Changes to a minibinder against a Spiroplasma head-tail adaptor protein

The target was the head-tail adaptor protein of an unclassified Spiroplasma, or possibly one domain of it.

Target sequence: MNKRKFNDKIILIFKQTIKDEINRPILKEKYRKNIFGEILSTHINDYFIANQQTLKMEHKIIIYKHNFNNENYVEINLFGTNKEFFIKRIYDPKNDYLELFLTDNIGE

Starting binder sequence: SIDPEELAIFVLFQLRKRIREEVEGIDPILVNNVLDEELPILKKELMKVVKEKPKDPFLMKILDKIAEKAKEKIIKKIKELN

Computed backbone of the complex, before any changes:
């Protein structure tokens, strides 16, 4: 229906847990690739309107399905600062796009 | 507590969307060059306001006024360079 203008640069990152020389689990980046998409900021008004003391925002990106190969991390530029996020949820609206919901709250 | 960077980023995403809508049809490379120059500077300004007044009940109104003034300046610059 409507064509989105995918003007935002996005880095998809695949990381995989492997074992090091002494059999400890470590998270290792296997590859990354540059794609274009649309970065959307979804604020959680419920936290702000409900007089929450912490504003919590969720970032969402929209990409073409054909660019996605089960990557689990994303890096985006947030107005001068590059930041890495974990992909916590994927929504498929049954069209050519995927919606990736991002979090910076990663279990380390 | 309110993260000043996250609040500033939220305001800037809304501002960028409105600018892109108002300058639809202008070369997106030109638009993005201006935005890439201007929005990081504005981010620092917004973060300063949030850090200074994190509990101000009018904080969002203050940030919106700053963003609206910046929008008018940025759109004027884009149109002048076009």
């Amino acid at each position: 229906m409507n064509k989105r203008k995918f003007n935002d640069k996005i880095i998809l990152i695949f990381k995989q847990t492997i074992k090091d020389e002494i059999n400890r689990p470590i998270l290792k980046e296997k590859y990354r690739k540059n794609i274009f998409g649309e970065i959307l900021s979804t604020h959680i008004n419920d936290y702000f309107i409900a007089n929450q003391q912490t504003l919590k925002m969720e970032h969402k990106i929209i990409i073409y399905k054909h660019n996605f190969n089960n990557e689990n991390y994303v890096e985006i530029n947030l107005f001068g600062t590059n930041k890495e996020f974990f992909i916590k949820r994927i929504y498929d609206p049954k069209n050519d796009y995927l919606e990736l919901f991002l979090t910076d709250n990663i279990g380390e | 507590s309110i993260d000043p960077e996250e609040l500033a980023i939220f305001v800037l995403f809304q501002l960028r969307k409105r600018i892109r809508e108002e300058v639809e049809g202008i070369d997106p490379i030109l638009v993005n060059n201006v935005l890439d120059e201007e929005l990081p500077i504005l981010k620092k300004e917004l973060m300063k306001v949030v850090k200074e007044k994190p509990k101000d009940p009018f904080l969002m109104k203050i940030l919106d006024k700053i963003a609206e003034k910046a929008k008018e300046k940025i759109i004027k610059k884009i149109k002048e360079l076009n």

All structures and binding effects described here were predicted by computation rather than measured.

1. Phe13Tyr with Leu39Met gave predicted binding probably indistinguishable from that of the starting design, which remained the current lead. In the binder's first helix, Tyr13 kept the phenylalanine's contacts with target Ile39, Ser41 and Phe79, traded Leu78 for Met57 and hydrogen-bonded to His59. In the second helix, Met39 lay against target Phe79 as leucine had.

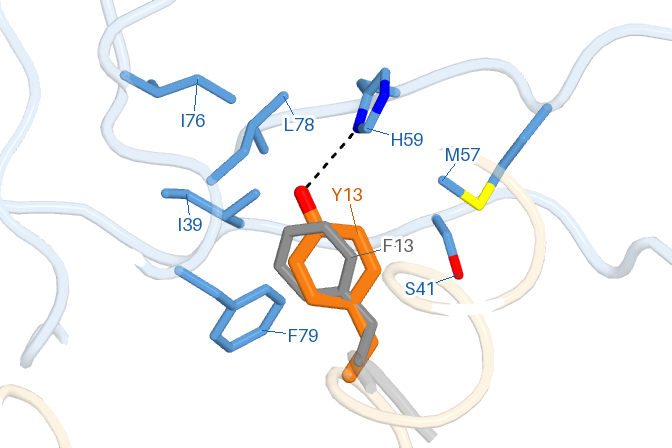
Phe13Tyr, with the old side chain in gray, the new one in orange, and target residues including Ile39, His59 and Phe79 in blue. In every panel, a dashed line is a polar contact in that particular model; the description keeps to bonds found in a majority of the models.

2. Predicted binding strength for the Glu6Tyr and Asn32Gly variant seemed level with the current lead. Binder Glu6, in the first helix, had sat near the like-charged target Asp104. Tyrosine hydrogen-bonded to target Asp104 and Lys83 and rested on Met57, while Gly32 gave up a faint contact with target Asn7. Glycine may have weakened the second helix and offset a gain, but the effects were not separated.

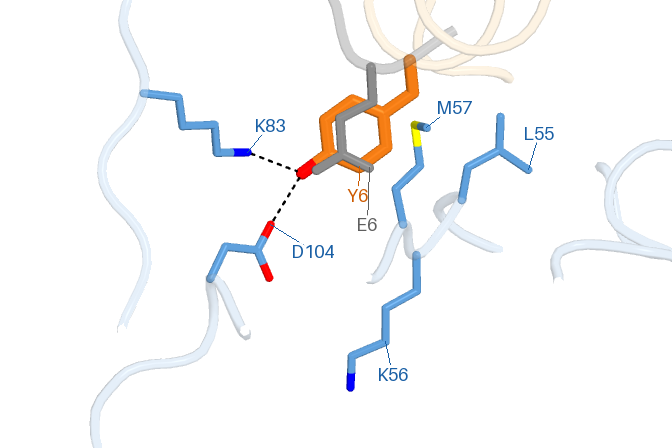
Glu6Tyr beside target Met57, Lys83 and Asp104.

3. What Leu12Ile and Arg20His did to computed binding, relative to the current lead, was reduce it. Both lay in the first helix. Histidine, shorter than arginine and mostly uncharged, lost the salt bridge to target Asp8. Ile12 still met target Phe79, although binder Arg16 no longer did. New hydrogen bonds from binder Glu5 to target Thr81 and from Arg16 to the target's Ile39 backbone apparently did not compensate.

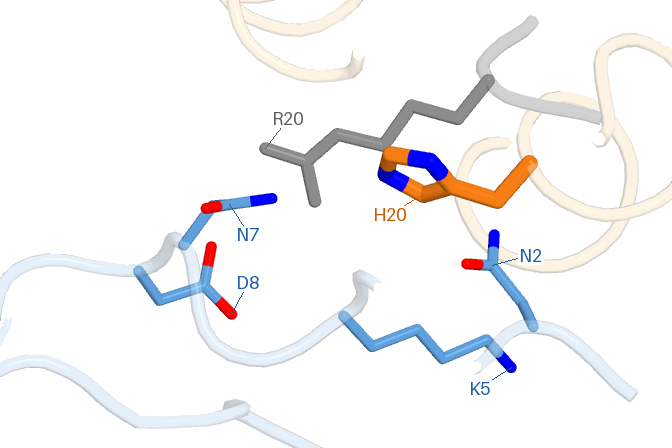
Arg20His with target Lys5, Asn7 and Asp8.

4. With Ser1Gln and Glu6Phe introduced, the modelled affinity held steady. At the binder's amino terminus, Gln1 lost the backbone hydrogen bond to target Thr54. Phe6 removed the like-charge pairing and settled against target Ile44, Leu55, Lys56 and Met57. The binder also shifted on the target, and the added packing brought no net advantage.

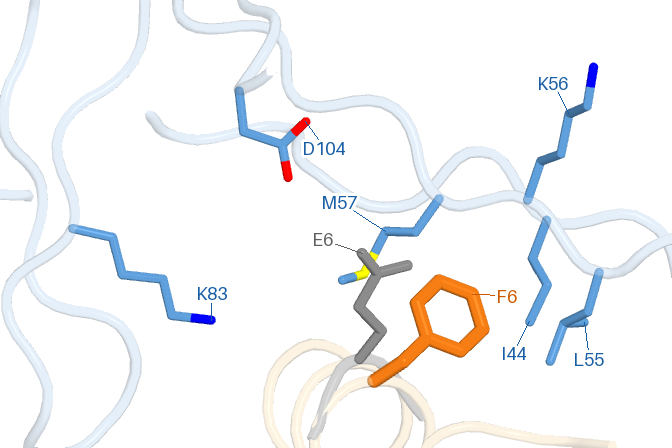
Glu6Phe among target Ile44, Leu55, Lys56 and Met57.

5. Ser1Ile with Glu6Ala was predicted to bind about as tightly as the current lead. Ile1 exchanged the hydrogen bond to target Thr54 for glancing contact with Gln52 and Gln53, and Ala6 touched target Leu55. Once again, a variant without the negative charge near target Asp104 fared no better.

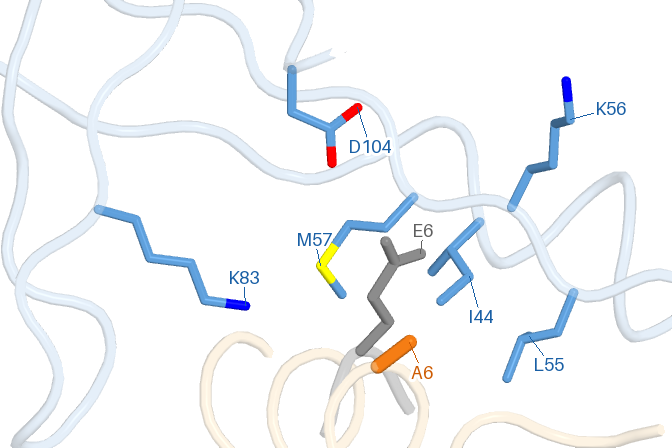
Glu6Ala with target Leu55, Met57 and Asp104.

6. Computed binding strength for the Leu7Met and Pro40Ile variant seemed on a par with the current lead. Binder residue 7, in the first helix, moved from target Leu55 to Phe48. In the second helix, Ile40 covered target Phe79 and Gly80 as proline had, suggesting that another nonpolar side chain could serve there. Binder Glu5 also gained a hydrogen bond to target Thr81.

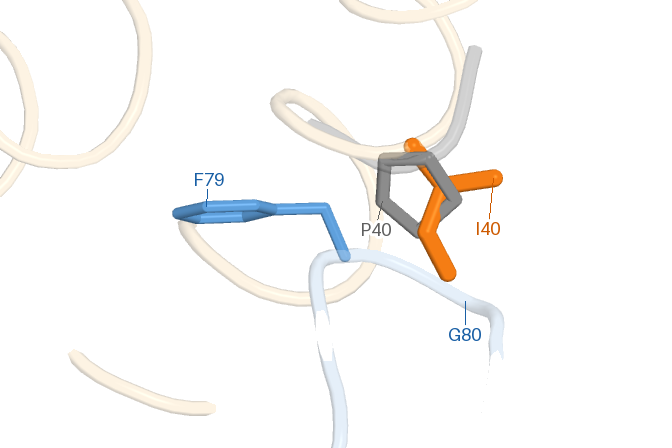
Pro40Ile beside target Phe79 and Gly80.

7. The effect of Phe13Leu and Arg20Met was to reduce predicted binding relative to the current lead. Uncharged Met20 lost the salt bridge to target Asp8, and the smaller Leu13 kept target Ser41 and Phe79 but not Ile39 or Leu78. The binder changed position, its Arg16 leaving target Phe79 and its Glu6 pairing with target Lys83. The lost Asp8 bridge, shared with trial 3, was a plausible cause.

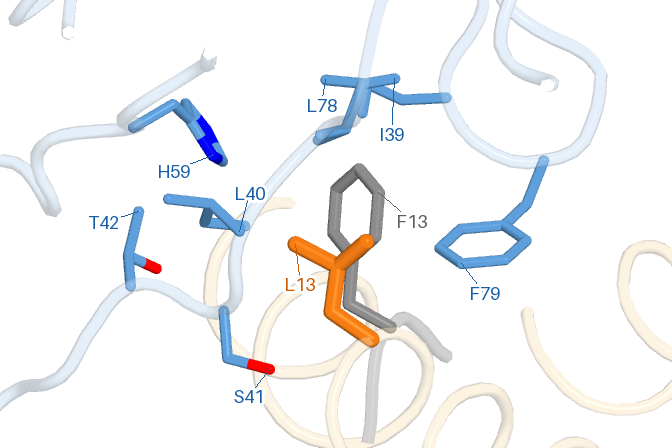
Phe13Leu with target Ile39, Ser41, Leu78 and Phe79.

8. With Glu6Ser and Leu12Gln introduced, predicted affinity fell sharply. The complex could not be modelled reliably, so no new contacts could be read. Several replacements for binder Glu6 had been tolerated, which cast suspicion on Gln12, a polar amide placed where leucine had met the ring of target Phe79.

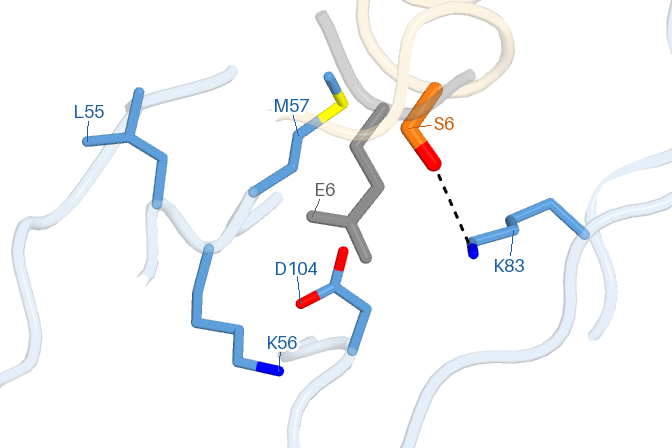
Glu6Ser with target Met57, Lys83 and Asp104.

9. Ser1Thr with Lys55Asn was probably indistinguishable from the current lead in computed binding. Thr1 lost the hydrogen bond to target Thr54 and only grazed Gln53 and Leu55. Binder loop residue 55 made no lasting contact before or after. As in trials 4 and 5, the terminal hydrogen bond appeared dispensable.

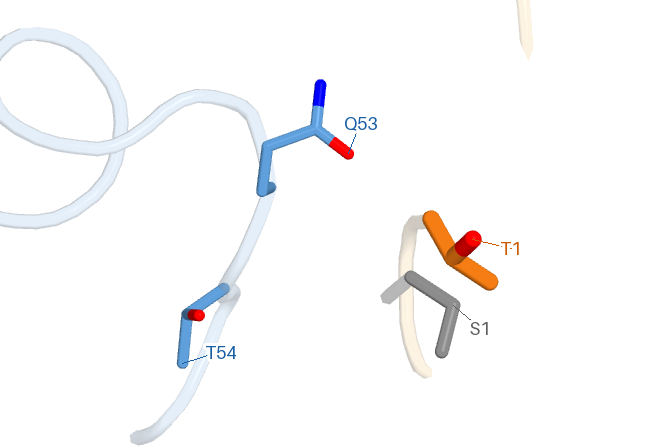
Ser1Thr near target Gln53 and Thr54.

10. Predicted binding strength for the Glu6Lys and Lys17Asp variant seemed higher than for the current lead, and both changes were carried forward. Lys6 turned the repulsion with target Asp104 into a salt bridge and lay along Leu55 and Met57. Further down the first helix, Asp17 hydrogen-bonded to target Ser41, where lysine had found no stable partner. Binder Ile2 reached target Phe48, and binder Arg16 left target Phe79 to bond with the Ile39 backbone. Reversing the charge at position 6 may have achieved what removing it had not, though Asp17 could share the credit.

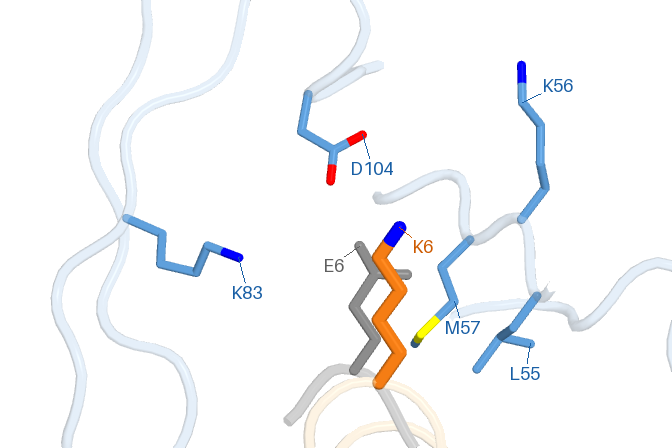
Glu6Lys beside target Leu55, Met57 and Asp104.

11. What Leu15Ala and Arg16Lys did to modelled binding was weaken it relative to the current lead. Lys16 kept the positive charge but lost the hydrogen bond to the target's Ile39 backbone, merely brushing Ile39 and Phe79. Arginine's longer reach may therefore have mattered. Binder residue 15 had no firm target contact in either form, although alanine might have loosened the fold. The decline came despite a new salt bridge between binder Glu5 and target Lys83.

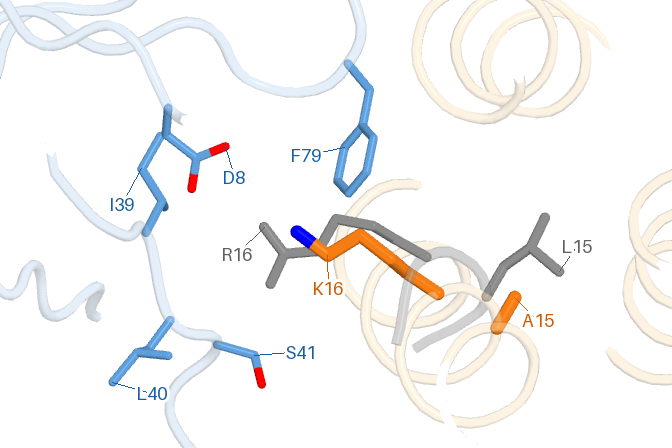
Arg16Lys and Leu15Ala with target Asp8, Ile39 and Phe79.

12. With Lys6Asn and Arg20Leu introduced, computed affinity fell. Asn6 still touched target Met57 but lost Leu55 and the salt bridge to Asp104, while Leu20 lost the bridge to target Asp8. Binder Ile9 also parted from target Met57. Leaving both aspartates without these positive partners probably contributed, in unknown proportions.

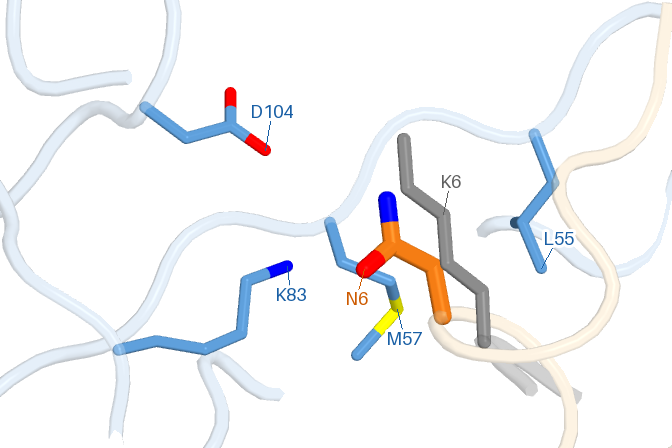
Lys6Asn with target Leu55, Met57 and Asp104.

13. Phe10Tyr with Phe13Leu was predicted to bind more tightly than the current lead and replaced it. In the first helix, Phe10 had by now rested only on target Ile44. Tyrosine added target Thr42, Met57 and a hydrogen bond to the Lys56 backbone. Leu13 retained only target Ser41 and Phe79 from the phenylalanine's broad footprint. Binder Gln14 bonded to the target's Thr42 backbone, binder Glu5 paired with target Lys83, and binder Ile2 moved from target Phe48 to Gln52. Leu13 was thus acceptable in this setting, pointing further toward Arg20Met as the liability in trial 7.

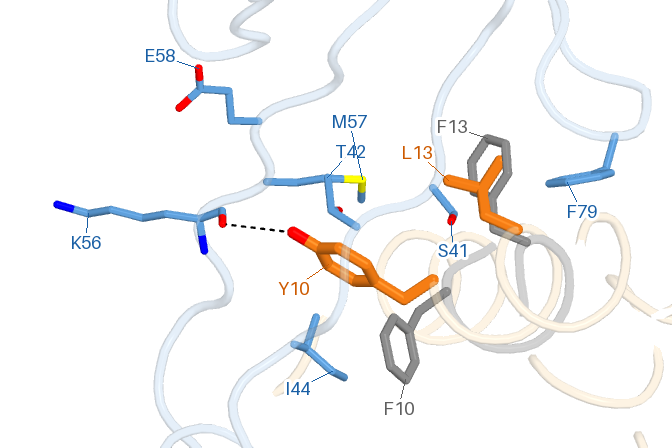
Phe13Leu and Phe10Tyr with target Ser41, Thr42, Ile44, Lys56 and Phe79.

14. Predicted binding strength for the Arg20Met and Pro54Ser variant seemed far lower than for the current lead. Met20 again lost the salt bridge to target Asp8. In a binder loop, Ser54 preserved proline's backbone hydrogen bond to target Gln52, although binder Ile2 lost touch with that residue. The missing bridge was the likelier cause, with greater loop flexibility a possible addition.

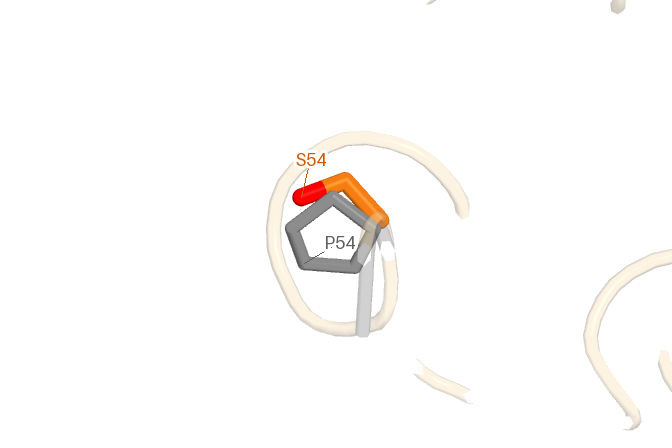
Pro54Ser, with no target residue near enough to be drawn.

15. The effect of Leu12Met and Pro40Asn was to reduce computed binding greatly relative to the current lead. Met12 still lay against target Phe79, but polar Asn40 only skimmed target Phe79 and Gly80, which proline had covered. Binder Pro54 also lost its backbone hydrogen bond to target Gln52. Together with the tolerance of Ile40 in trial 6, this suggested that the patch preferred nonpolar partners, though Met12 could also have been costly.

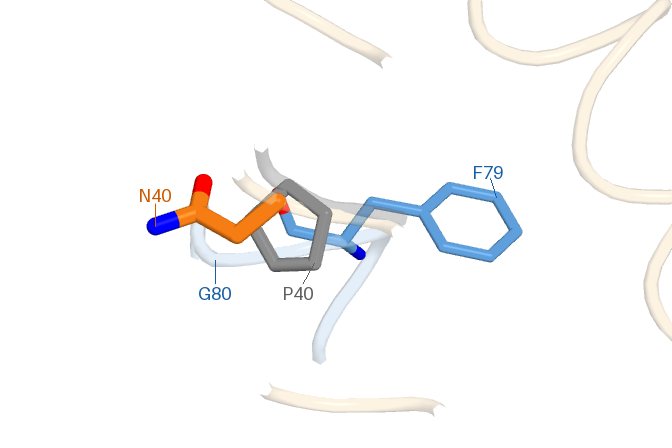
Pro40Asn beside target Phe79 and Gly80.

16. With Tyr10His and Leu39Met introduced, predicted affinity rose, and both changes were kept. His10 gave up target Lys56 and Met57, hydrogen-bonded to both the backbone and side chain of Thr42, and nestled against His43 and Ile44. Binder Leu13 gained contact with target Thr42 and a backbone hydrogen bond to Ser41. Met39 kept leucine's contact with target Phe79, as in the neutral trial 1, so histidine was the likelier contributor, though it was never tested alone.

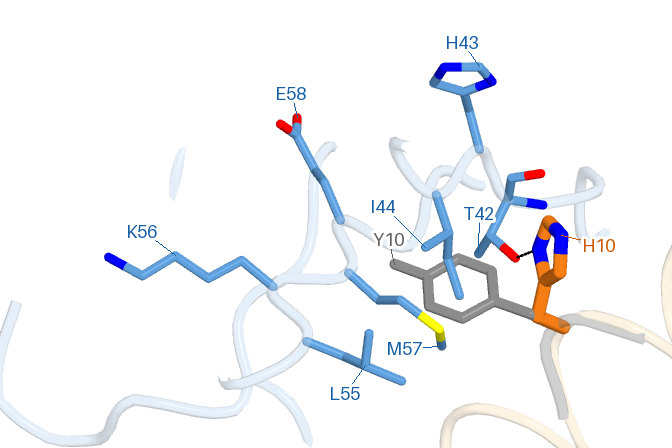
Tyr10His with target Thr42, His43 and Ile44.

The design from trial 16 was the best overall and was predicted to bind far better than the start. It carried Glu6Lys, Phe10His, Phe13Leu, Lys17Asp and Leu39Met.

Final binder sequence: SIDPEKLAIHVLLQLRDRIREEVEGIDPILVNNVLDEEMPILKKELMKVVKEKPKDPFLMKILDKIAEKAKEKIIKKIKELN

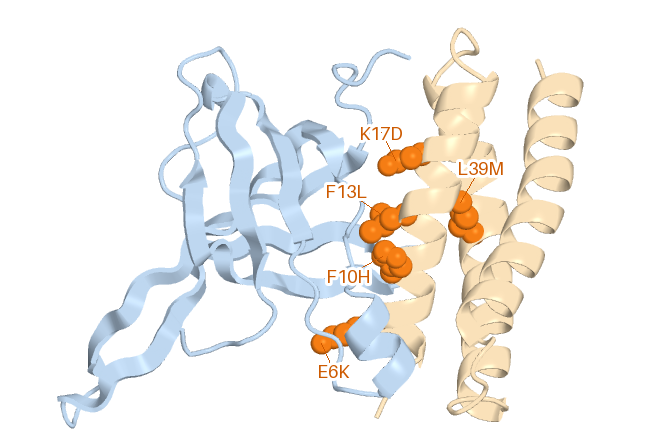
The whole final complex, with the target pale blue, the binder pale orange and the side chains that differ from the start as orange spheres.

The predictions favored a binder that surrounded target Phe79 with nonpolar side chains. Binder Ile9, Leu12, Leu13, Met39 and Pro40 supplied these, while binder Lys43 lay on the same ring and hydrogen-bonded to target Thr81 and the Leu78 backbone. Around this center they favored complementary charges: binder Arg20 and Arg16 facing target Asp8, binder Lys6 facing target Asp104, and binder Glu5 facing target Lys83. The target's Ser41 and Thr42 suited hydrogen-bonding partners, namely binder Asp17 and His10.

Because changes always came in pairs, each preference was an inference. Binder position 1 appeared tolerant, and aromatic residues at position 6 brought no evident gain. The predictions argued against shortening binder Leu15 and Arg16 together and against placing polar amides at positions 12 or 40. Above all, they favored keeping binder Leu12 and Arg20, since every variant that replaced either was expected to bind more weakly.